The target is a bacterial MORN repeat variant.

Target sequence: MKALLFFSCYLMVATLVTSDGGNITNEKISLEGVWELQNQQMYEDGTVSEIMENENGYRQVKMYSKGKVMWTRNDPSDSNEWFGYGTYTIKNGMLEERLEYASGPMMKVVDTTQVFRFELVMEKKAYQQIQLDDDGNRFHGESYTRVE

Starting minibinder sequence: MEKEPISEEEYKRYKNARPDTKESKAINYGRAIYRAKYYDPDTNEIVTVYAYYNFSTKKADYFIVRRKVEKK

A model of the two together, with the target as the first chain:
Amino acid sequence: MKALLFFSCYLMVATLVTSDGGNITNEKISLEGVWELQNQQMYEDGTVSEIMENENGYRQVKMYSKGKVMWTRNDPSDSNEWFGYGTYTIKNGMLEERLEYASGPMMKVVDTTQVFRFELVMEKKAYQQIQLDDDGNRFHGESYTRVE
Amino acid sequence: MEKEPISEEEYKRYKNARPDTKESKAINYGRAIYRAKYYDPDTNEIVTVYAYYNFSTKKADYFIVRRKVEKK
Repeated sequence: MKALLFFSCYLMVATLVTSDGGNITNEKISLEGVWELQNQQMYEDGTVSEIMENENGYRQVKMYSKGKVMWTRNDPSDSNEWFGYGTYTIKNGMLEERLEYASGPMMKVVDTTQVFRFELVMEKKAYQQIQLDDDGNRFHGESYTRVE
Repeated sequence: MEKEPISEEEYKRYKNARPDTKESKAINYGRAIYRAKYYDPDTNEIVTVYAYYNFSTKKADYFIVRRKVEKK
């Protein structure tokens, strides 16, 4: 196993974490714009246990504008289409997204969960959204970099 | 610590193996991820099982990870 391939991802994640979350959540750094998914993480016991890179042409882009969110996924290994559009809010470092409509497969997810909540770790050109488990512990994260 | 694939029946057996099993879940924009974890005193391992449910196919993939616990 080689740890060298993860240093840049770790550095980016560490940079996001060291932003001292509490000092910027109510200020000028904003989700407004276009963001591309760089990788995903699993968490165990409060720490990153695995970094999952995009593979085989997998891409996901999210756009935020004036309380609206939309996202599209390109996954050549999946014959289904994945996209969504809706609204978002940010309160106390938590990102909440509610889809108004989405691709067919995603609408089945909406039937089981209407609000998607993430801990938000935010910088000017990068952000991470972290899903928490039912006990409030970090479980799975997605790291994005700003396109625009 | 690679995840090893297991059957649905094996997943259910591990998930229900102990009354103190800790269960967690996360639902993202395409799948639900379930995790169940317990300590196995017979093998001195943390046993973790996952179910990755794909909403489009309505099928899940199941995995197990075992990690030896070092005594303190």

Structures and binding changes alike come from a computer model's assessment of each variant's interface, and none is measured.

What happens when the binder takes A26V, in its first strand, and N28T, in the following loop?

Result: The pair is predicted to be advantageous and becomes the working design. Val26 rests against the target's Gln131 and Phe139, as alanine did, but offers more nonpolar surface. Asn28 only grazed the target, whereas Thr28 settles against the target's His140. These small branched side chains may fill the space better, though neither edit can be credited alone.

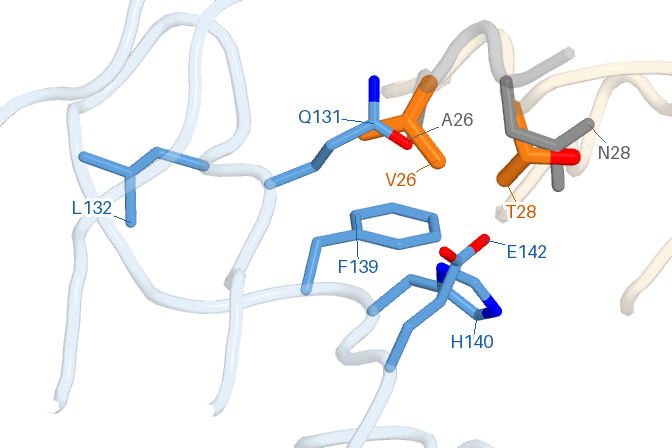
A26V and N28T near the target's Gln131, Phe139 and His140, with old side chains gray, new ones orange and target residues blue. These views use one predicted model apiece and draw its polar contacts as dashes; the text counts only contacts that most of the models share.

How does the binder fare with V26A and I27S in the first strand?

Result: Together the edits are predicted to be damaging, and both are dropped. In the working design, Val26 lies against the target's Gln131 and Phe139, and the backbone of Ile27 hydrogen-bonds to Gln131. The variant cannot be placed reliably, so its contacts are unknown. Trimming adjacent branched residues may remove both nonpolar surface and support for the strand.

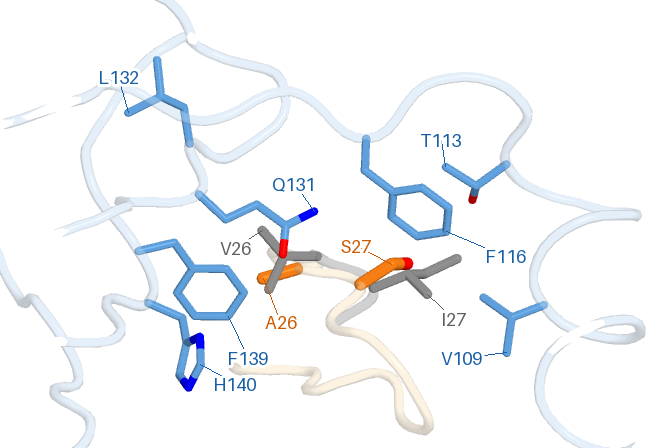
V26A and I27S near the target's Thr113, Gln131 and Phe139.

What does S56G do in the loop between the binder's third and fourth strands?

Result: This edit is predicted to be highly advantageous and joins the working design. Ser56 hydrogen-bonded to the target's Asp78 and Asn80 and leaned on Trp82, while glycine only skims this area. Elsewhere, the binder's Ser24 comes to rest on the target's Asp133. Lost hydrogen bonds do not explain a gain; perhaps glycine's small size and backbone freedom let the binder seat more comfortably.

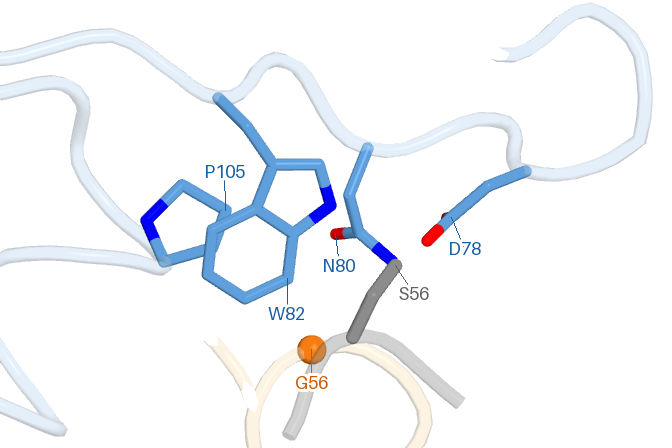
S56G beside the target's Asp78, Asn80, Trp82 and Pro105.

What follows from Y29V, in the loop after the binder's first strand?

Result: Valine is predicted to be severely damaging, so tyrosine stays. Tyr29 nestles among the target's Trp71, Leu99, Met106 and Phe116 and hydrogen-bonds to Glu97. Val29 keeps Trp71, Met106 and a backbone hydrogen bond to the target's Arg73, but no longer reaches Leu99, Phe116 or Glu97. It seems too short for this greasy pocket and has no polar tip for the acid.

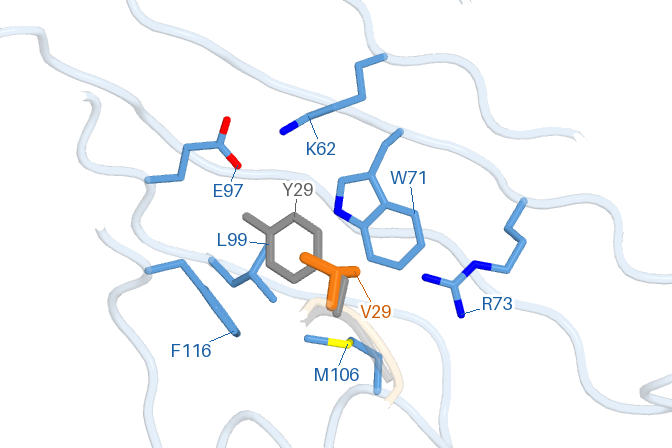
Y29V among the target's Trp71, Glu97, Leu99, Met106 and Phe116.

How do S24T and R35Y, in the binder's first and second strands, affect the design?

Result: The combination is predicted to be very damaging and is set aside. Ser24 sat against the target's Asp133 and Phe139. Arg35 formed a salt bridge with the target's Glu44, hydrogen-bonded to the Tyr43 backbone and lay along Phe139. No dependable bound arrangement emerges for the variant. Losing a positive charge beside an acidic patch is a plausible cause, but threonine's extra methyl group could also matter.

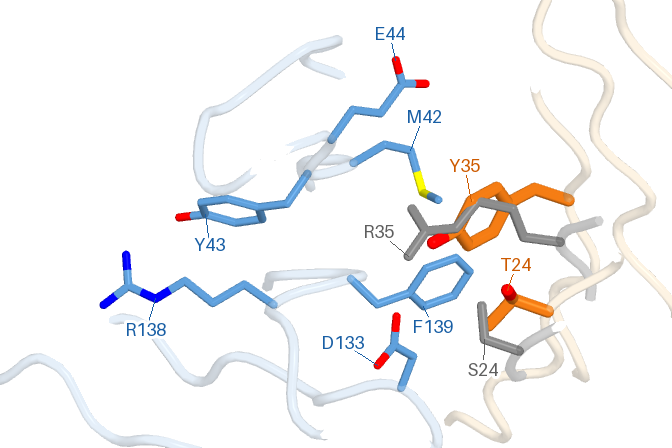
S24T and R35Y near the target's Tyr43, Glu44, Asp133 and Phe139.

What comes of pairing the binder's loop edit T28Q with I33Y in the second strand?

Result: These edits are predicted to be strongly damaging, and the working design stands. Gln28 keeps threonine's contact with the target's His140 and adds hydrogen bonds to it and Gln131. Tyr33 retains isoleucine's contacts with the target's Met42, Phe139 and His140 and hydrogen-bonds to Gln40. However, the binder's Ser24 and Ile27 lose their packing on the target's Asp133 and Thr113. The larger side chains may unsettle the first strand, although their separate effects are unknown.

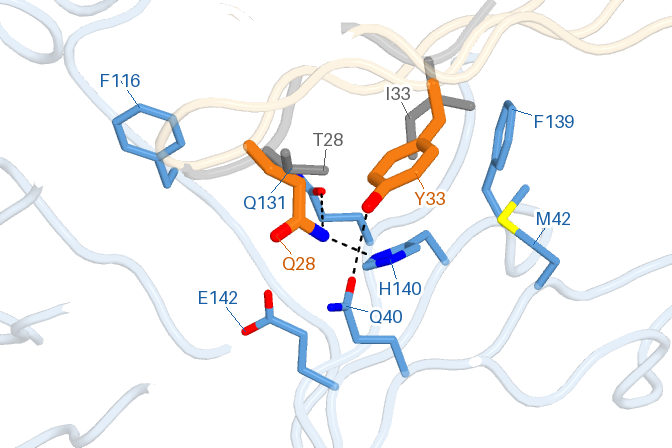
T28Q and I33Y near the target's Gln40, Met42, Gln131 and His140.

What is the effect of V26Q in the binder's first strand with F55S in a later loop?

Result: A heavily damaging effect is predicted, and neither edit is kept. Gln26 still meets the target's Gln131 and Phe139 and adds a hydrogen bond to the Leu132 backbone. Ser55 gives up phenylalanine's contact with the target's Val109 and merely brushes Trp82. The binder's Ser24, Ile27 and Thr28 also lose packing. Both edits replace a nonpolar side chain with a polar one, so either could be responsible.

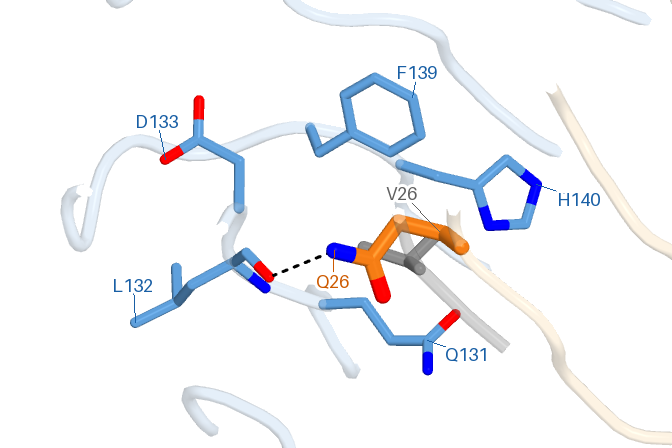
V26Q beside the target's Gln131, Leu132 and Phe139.

How does the binder respond to Y29H in the loop after the first strand?

Result: Histidine is predicted to be very damaging and is discarded. It holds on to the target's Trp71 and the backbone bond to Arg73, but loses tyrosine's contacts with Leu99, Met106, Phe116 and Glu97. An aromatic ring alone appears insufficient: this one is smaller and more polar, and probably leaves the pocket underfilled.

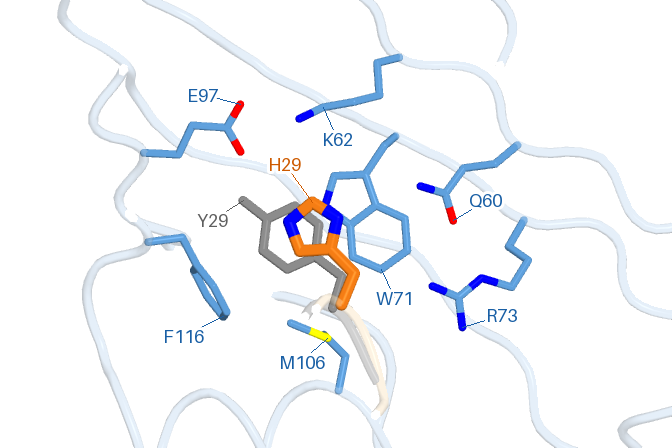
Y29H near the target's Trp71, Arg73, Glu97 and Phe116.

What does I33T do in the binder's second strand?

Result: The edit is predicted to be severely damaging, so isoleucine remains. Ile33 spans the target's Met42, Phe139 and His140, whereas Thr33 reaches only Phe139. The binder's Tyr50 also comes away from Met42. Threonine is branched like isoleucine but shorter and partly polar, which suggests that this patch needs hydrophobic bulk.

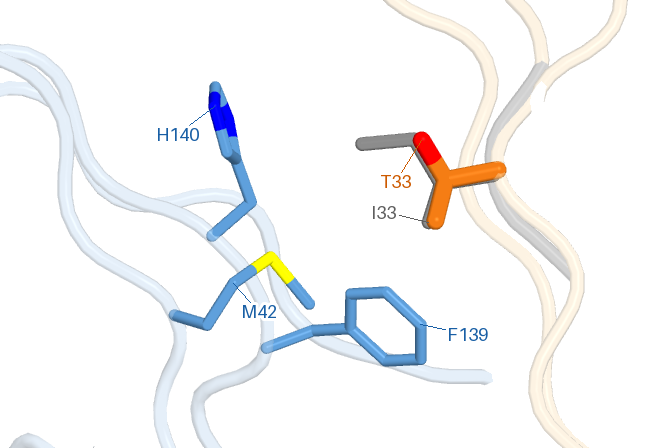
I33T against the target's Met42, Phe139 and His140.

What happens with G30E in a binder loop and R35E in the second strand?

Result: Predicted to be damaging, the pair is left behind. Gly30 hardly touched the target; Glu30 hydrogen-bonds to the target's Tyr58 and lies against Arg73, but also approaches the like-charged Asp75. Glu35 keeps the target's Phe139 while losing arginine's bonds to Glu44 and the Tyr43 backbone. Adding negative charge near acidic residues is a likely cost at either position.

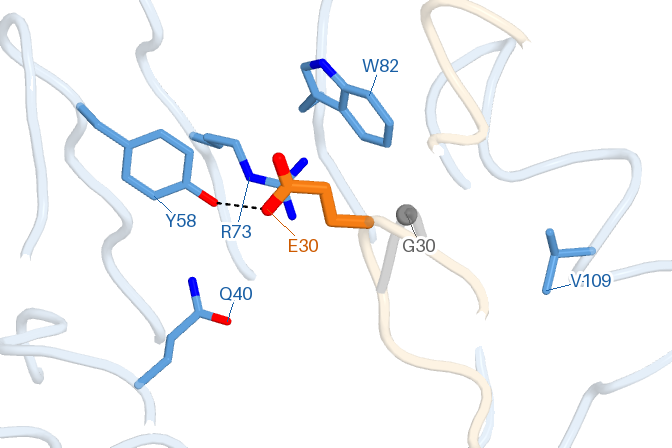
G30E near the target's Tyr58, Arg73 and Trp82.

How does the design fare with the binder's loop edit G30A and second-strand edit K37A?

Result: The alanines are predicted to be damaging together and are not retained. Ala30 gains a contact with the target's Trp82, but Ala37 cannot make lysine's salt bridges with the target's Glu44 and Asp45. The binder's Arg67 now pairs with Glu44. The cost could come from the missing charge, from restricting the loop at Gly30, or both.

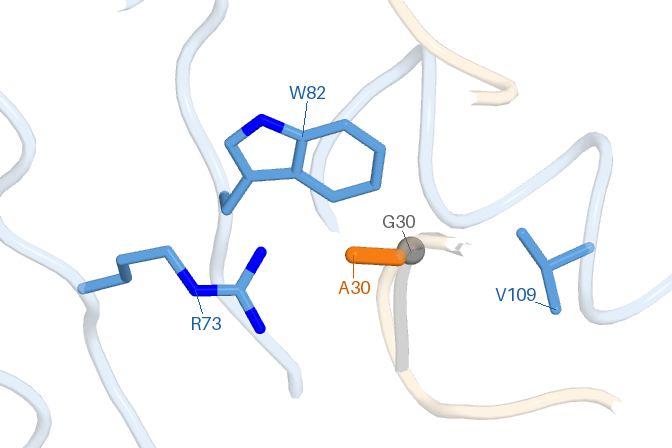
G30A near the target's Arg73, Trp82 and Val109.

What follows from F55R, in the loop after the binder's third strand?

Result: Arginine is predicted to be damaging, and phenylalanine stays. Arg55 still lies against the target's Val109 and adds a hydrogen bond to Thr112. Farther away, the binder's Lys37 loses its salt bridge to the target's Glu44, while the binder's Arg66 gains one. The contacts give no clear explanation, but a nonpolar ring may suit Val109 better than a charged chain, especially with the target's Lys108 nearby.

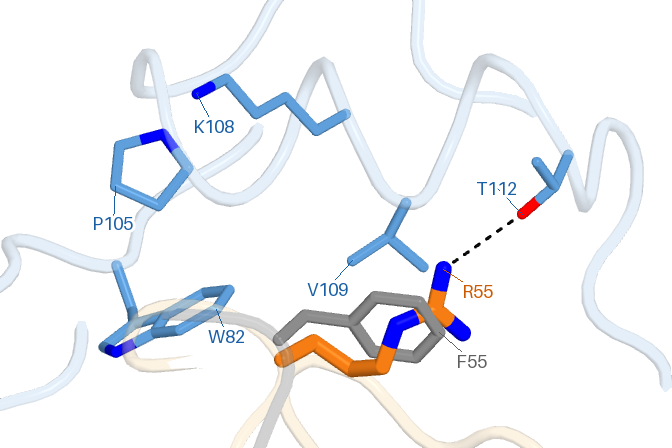
F55R beside the target's Lys108, Val109 and Thr112.

What is the effect of Y50H in the binder's third strand?

Result: This edit is predicted to be tolerated, with no clear gain, so the working design keeps tyrosine. His50 preserves both the packing against the target's Met42 and the hydrogen bond to Glu44. Unlike the pocket around the binder's Tyr29, this site seems satisfied by either ring.

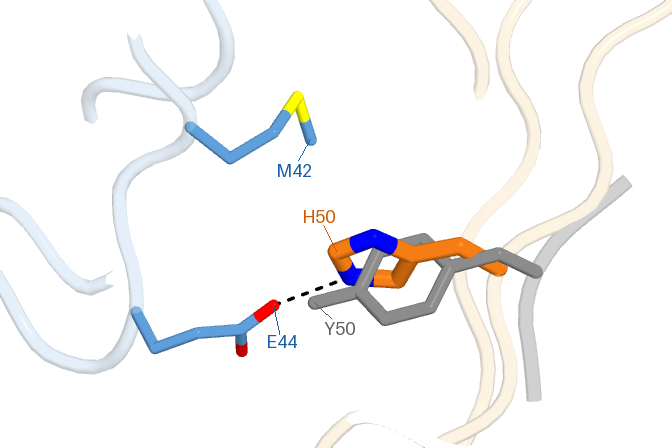
Y50H beside the target's Met42 and Glu44.

What do V26S and Y29T do to the binder's first strand and the adjoining loop?

Result: The pair is predicted to be strongly damaging and is dropped. The binder shifts on the target. Thr29 loses all of tyrosine's pocket contacts and instead meets the target's Gln40 and the Tyr58 backbone. Ser26 trades valine's packing on the target's Gln131 for hydrogen bonds to it and His140. Losing the tyrosine anchor would fit the earlier results, though serine may contribute.

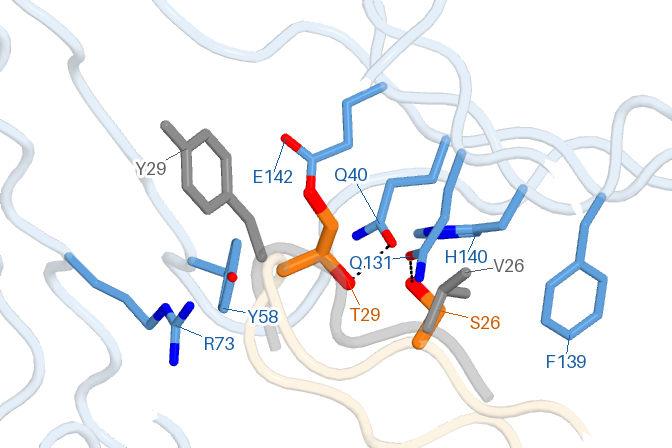
V26S and Y29T near the target's Gln40, Tyr58, Gln131 and His140, with the old binder laid onto the new pose.

How does V26K in the binder's first strand fare on its own?

Result: Lysine is predicted to be very damaging, so valine is retained. Lys26 keeps the target's Gln131 and Phe139, hydrogen-bonds to the Leu132 backbone and forms a salt bridge with Asp134. Meanwhile, the binder's Ser24 and Ile27 lose their packing on the target's Asp133 and Thr113. A long charged chain may seat the strand less well than compact valine, despite its extra bonds.

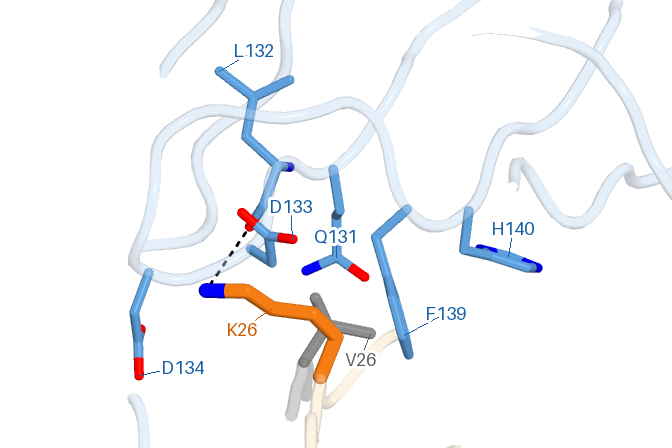
V26K beside the target's Gln131, Leu132, Asp134 and Phe139.

What comes of K37R in the binder's second strand?

Result: The swap is predicted to be tolerated and, being about level with the working design, is not adopted. Lys37 pairs with the target's Glu44 and Asp45, and Arg37 with Asp45 alone. A positive charge near this acidic patch may matter more than the exact pairing.

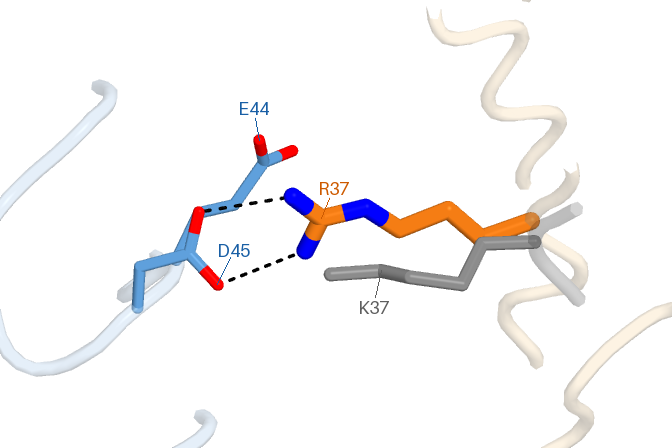
K37R beside the target's Glu44 and Asp45.

What happens with Y29W in the loop after the binder's first strand?

Result: Tryptophan is predicted to be severely damaging, and tyrosine again stays. Trp29 touches the target's Trp71, Glu97 and Leu99 and keeps the backbone bond to Arg73, but loses Met106, Phe116 and the hydrogen bond to Glu97. Since larger and smaller replacements both fare poorly, the pocket appears to select tyrosine's particular shape and hydroxyl group.

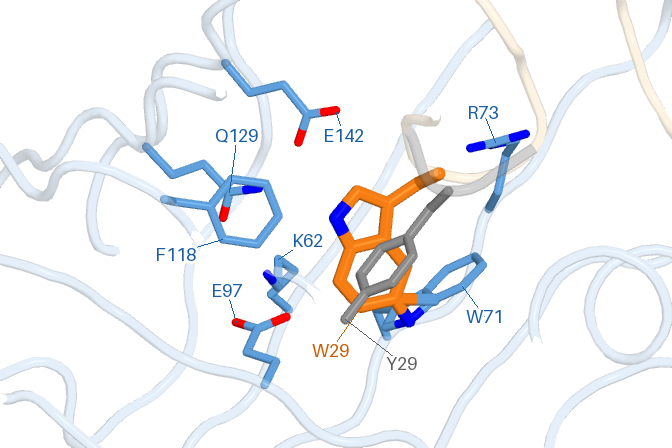
Y29W near the target's Trp71, Arg73 and Glu97.

How do R35Y and K58Q, in the binder's second and fourth strands, affect the design?

Result: A strongly damaging outcome is predicted, and both edits are discarded. Lys58 sat near the target's like-charged Lys108, while Arg35 engaged the target's Tyr43, Glu44 and Phe139. The variant has no trustworthy placement from which to read new contacts. R35Y has now given this result with different partner edits, which points to the loss of arginine without isolating it.

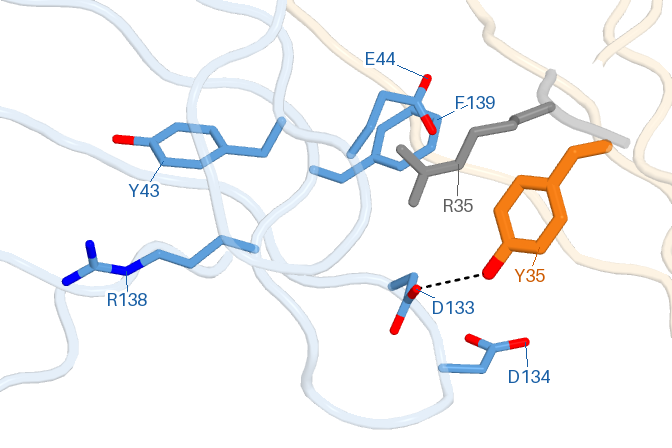
R35Y near the target's Tyr43, Glu44 and Phe139.

What does T48S do in the binder's third strand?

Result: Serine is predicted to be advantageous and enters the working design. Thr48 scarcely reached the target's Glu44, whereas Ser48 hydrogen-bonds to it, and the binder's Arg67 gains a salt bridge to the same residue. Removing the methyl group may free the hydroxyl to turn toward the acid.

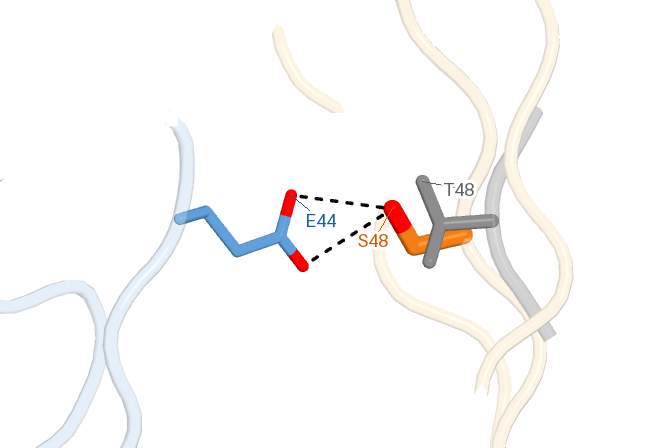
T48S beside the target's Glu44.

The best design overall carries A26V, N28T, T48S and S56G. It is predicted to bind far better than the starting design, and its interface is modelled with confidence.

Final minibinder sequence: MEKEPISEEEYKRYKNARPDTKESKVITYGRAIYRAKYYDPDTNEIVSVYAYYNFGTKKADYFIVRRKVEKK

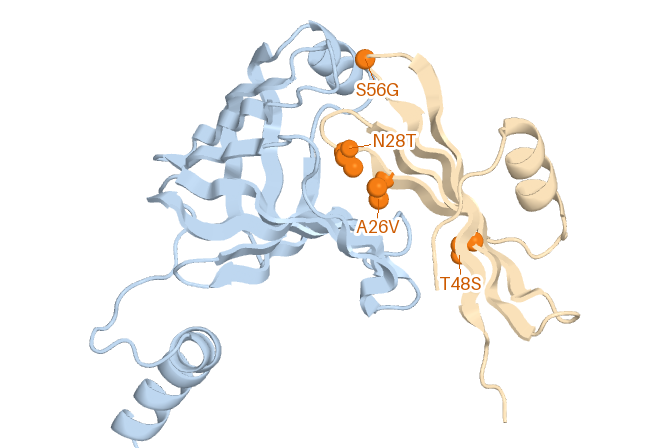
The whole final complex, with the target pale blue, the binder pale orange and the side chains that differ from the start as orange spheres.

For this target, the predictions favor tyrosine at binder position 29, filling the pocket of the target's Trp71, Leu99, Met106 and Phe116 and bonding to Glu97. Around the target's Gln131, Phe139 and His140, they favor compact branched residues: the binder's Val26 and Thr28, which were introduced together, and hydrophobic Ile33, which also reaches the target's Met42. Facing the target's acidic Glu44 and Asp45, they favor positive charges and hydrogen-bond donors: Arg35, lysine or arginine at 37, Ser48, and tyrosine or histidine at 50, though the case for charge at 35 and 37 rests on paired edits. In the binder's later loop, they prefer Phe55 against the target's Val109, followed by Gly56.

The predictions disfavor replacing the binder's Tyr29, a small polar residue at 33, a long charged one at 26 and, less certainly, added negative charge near the target's acids. They also caution against trading close nonpolar packing for extra hydrogen bonds or salt bridges, which repeatedly appear in designs predicted to bind less well.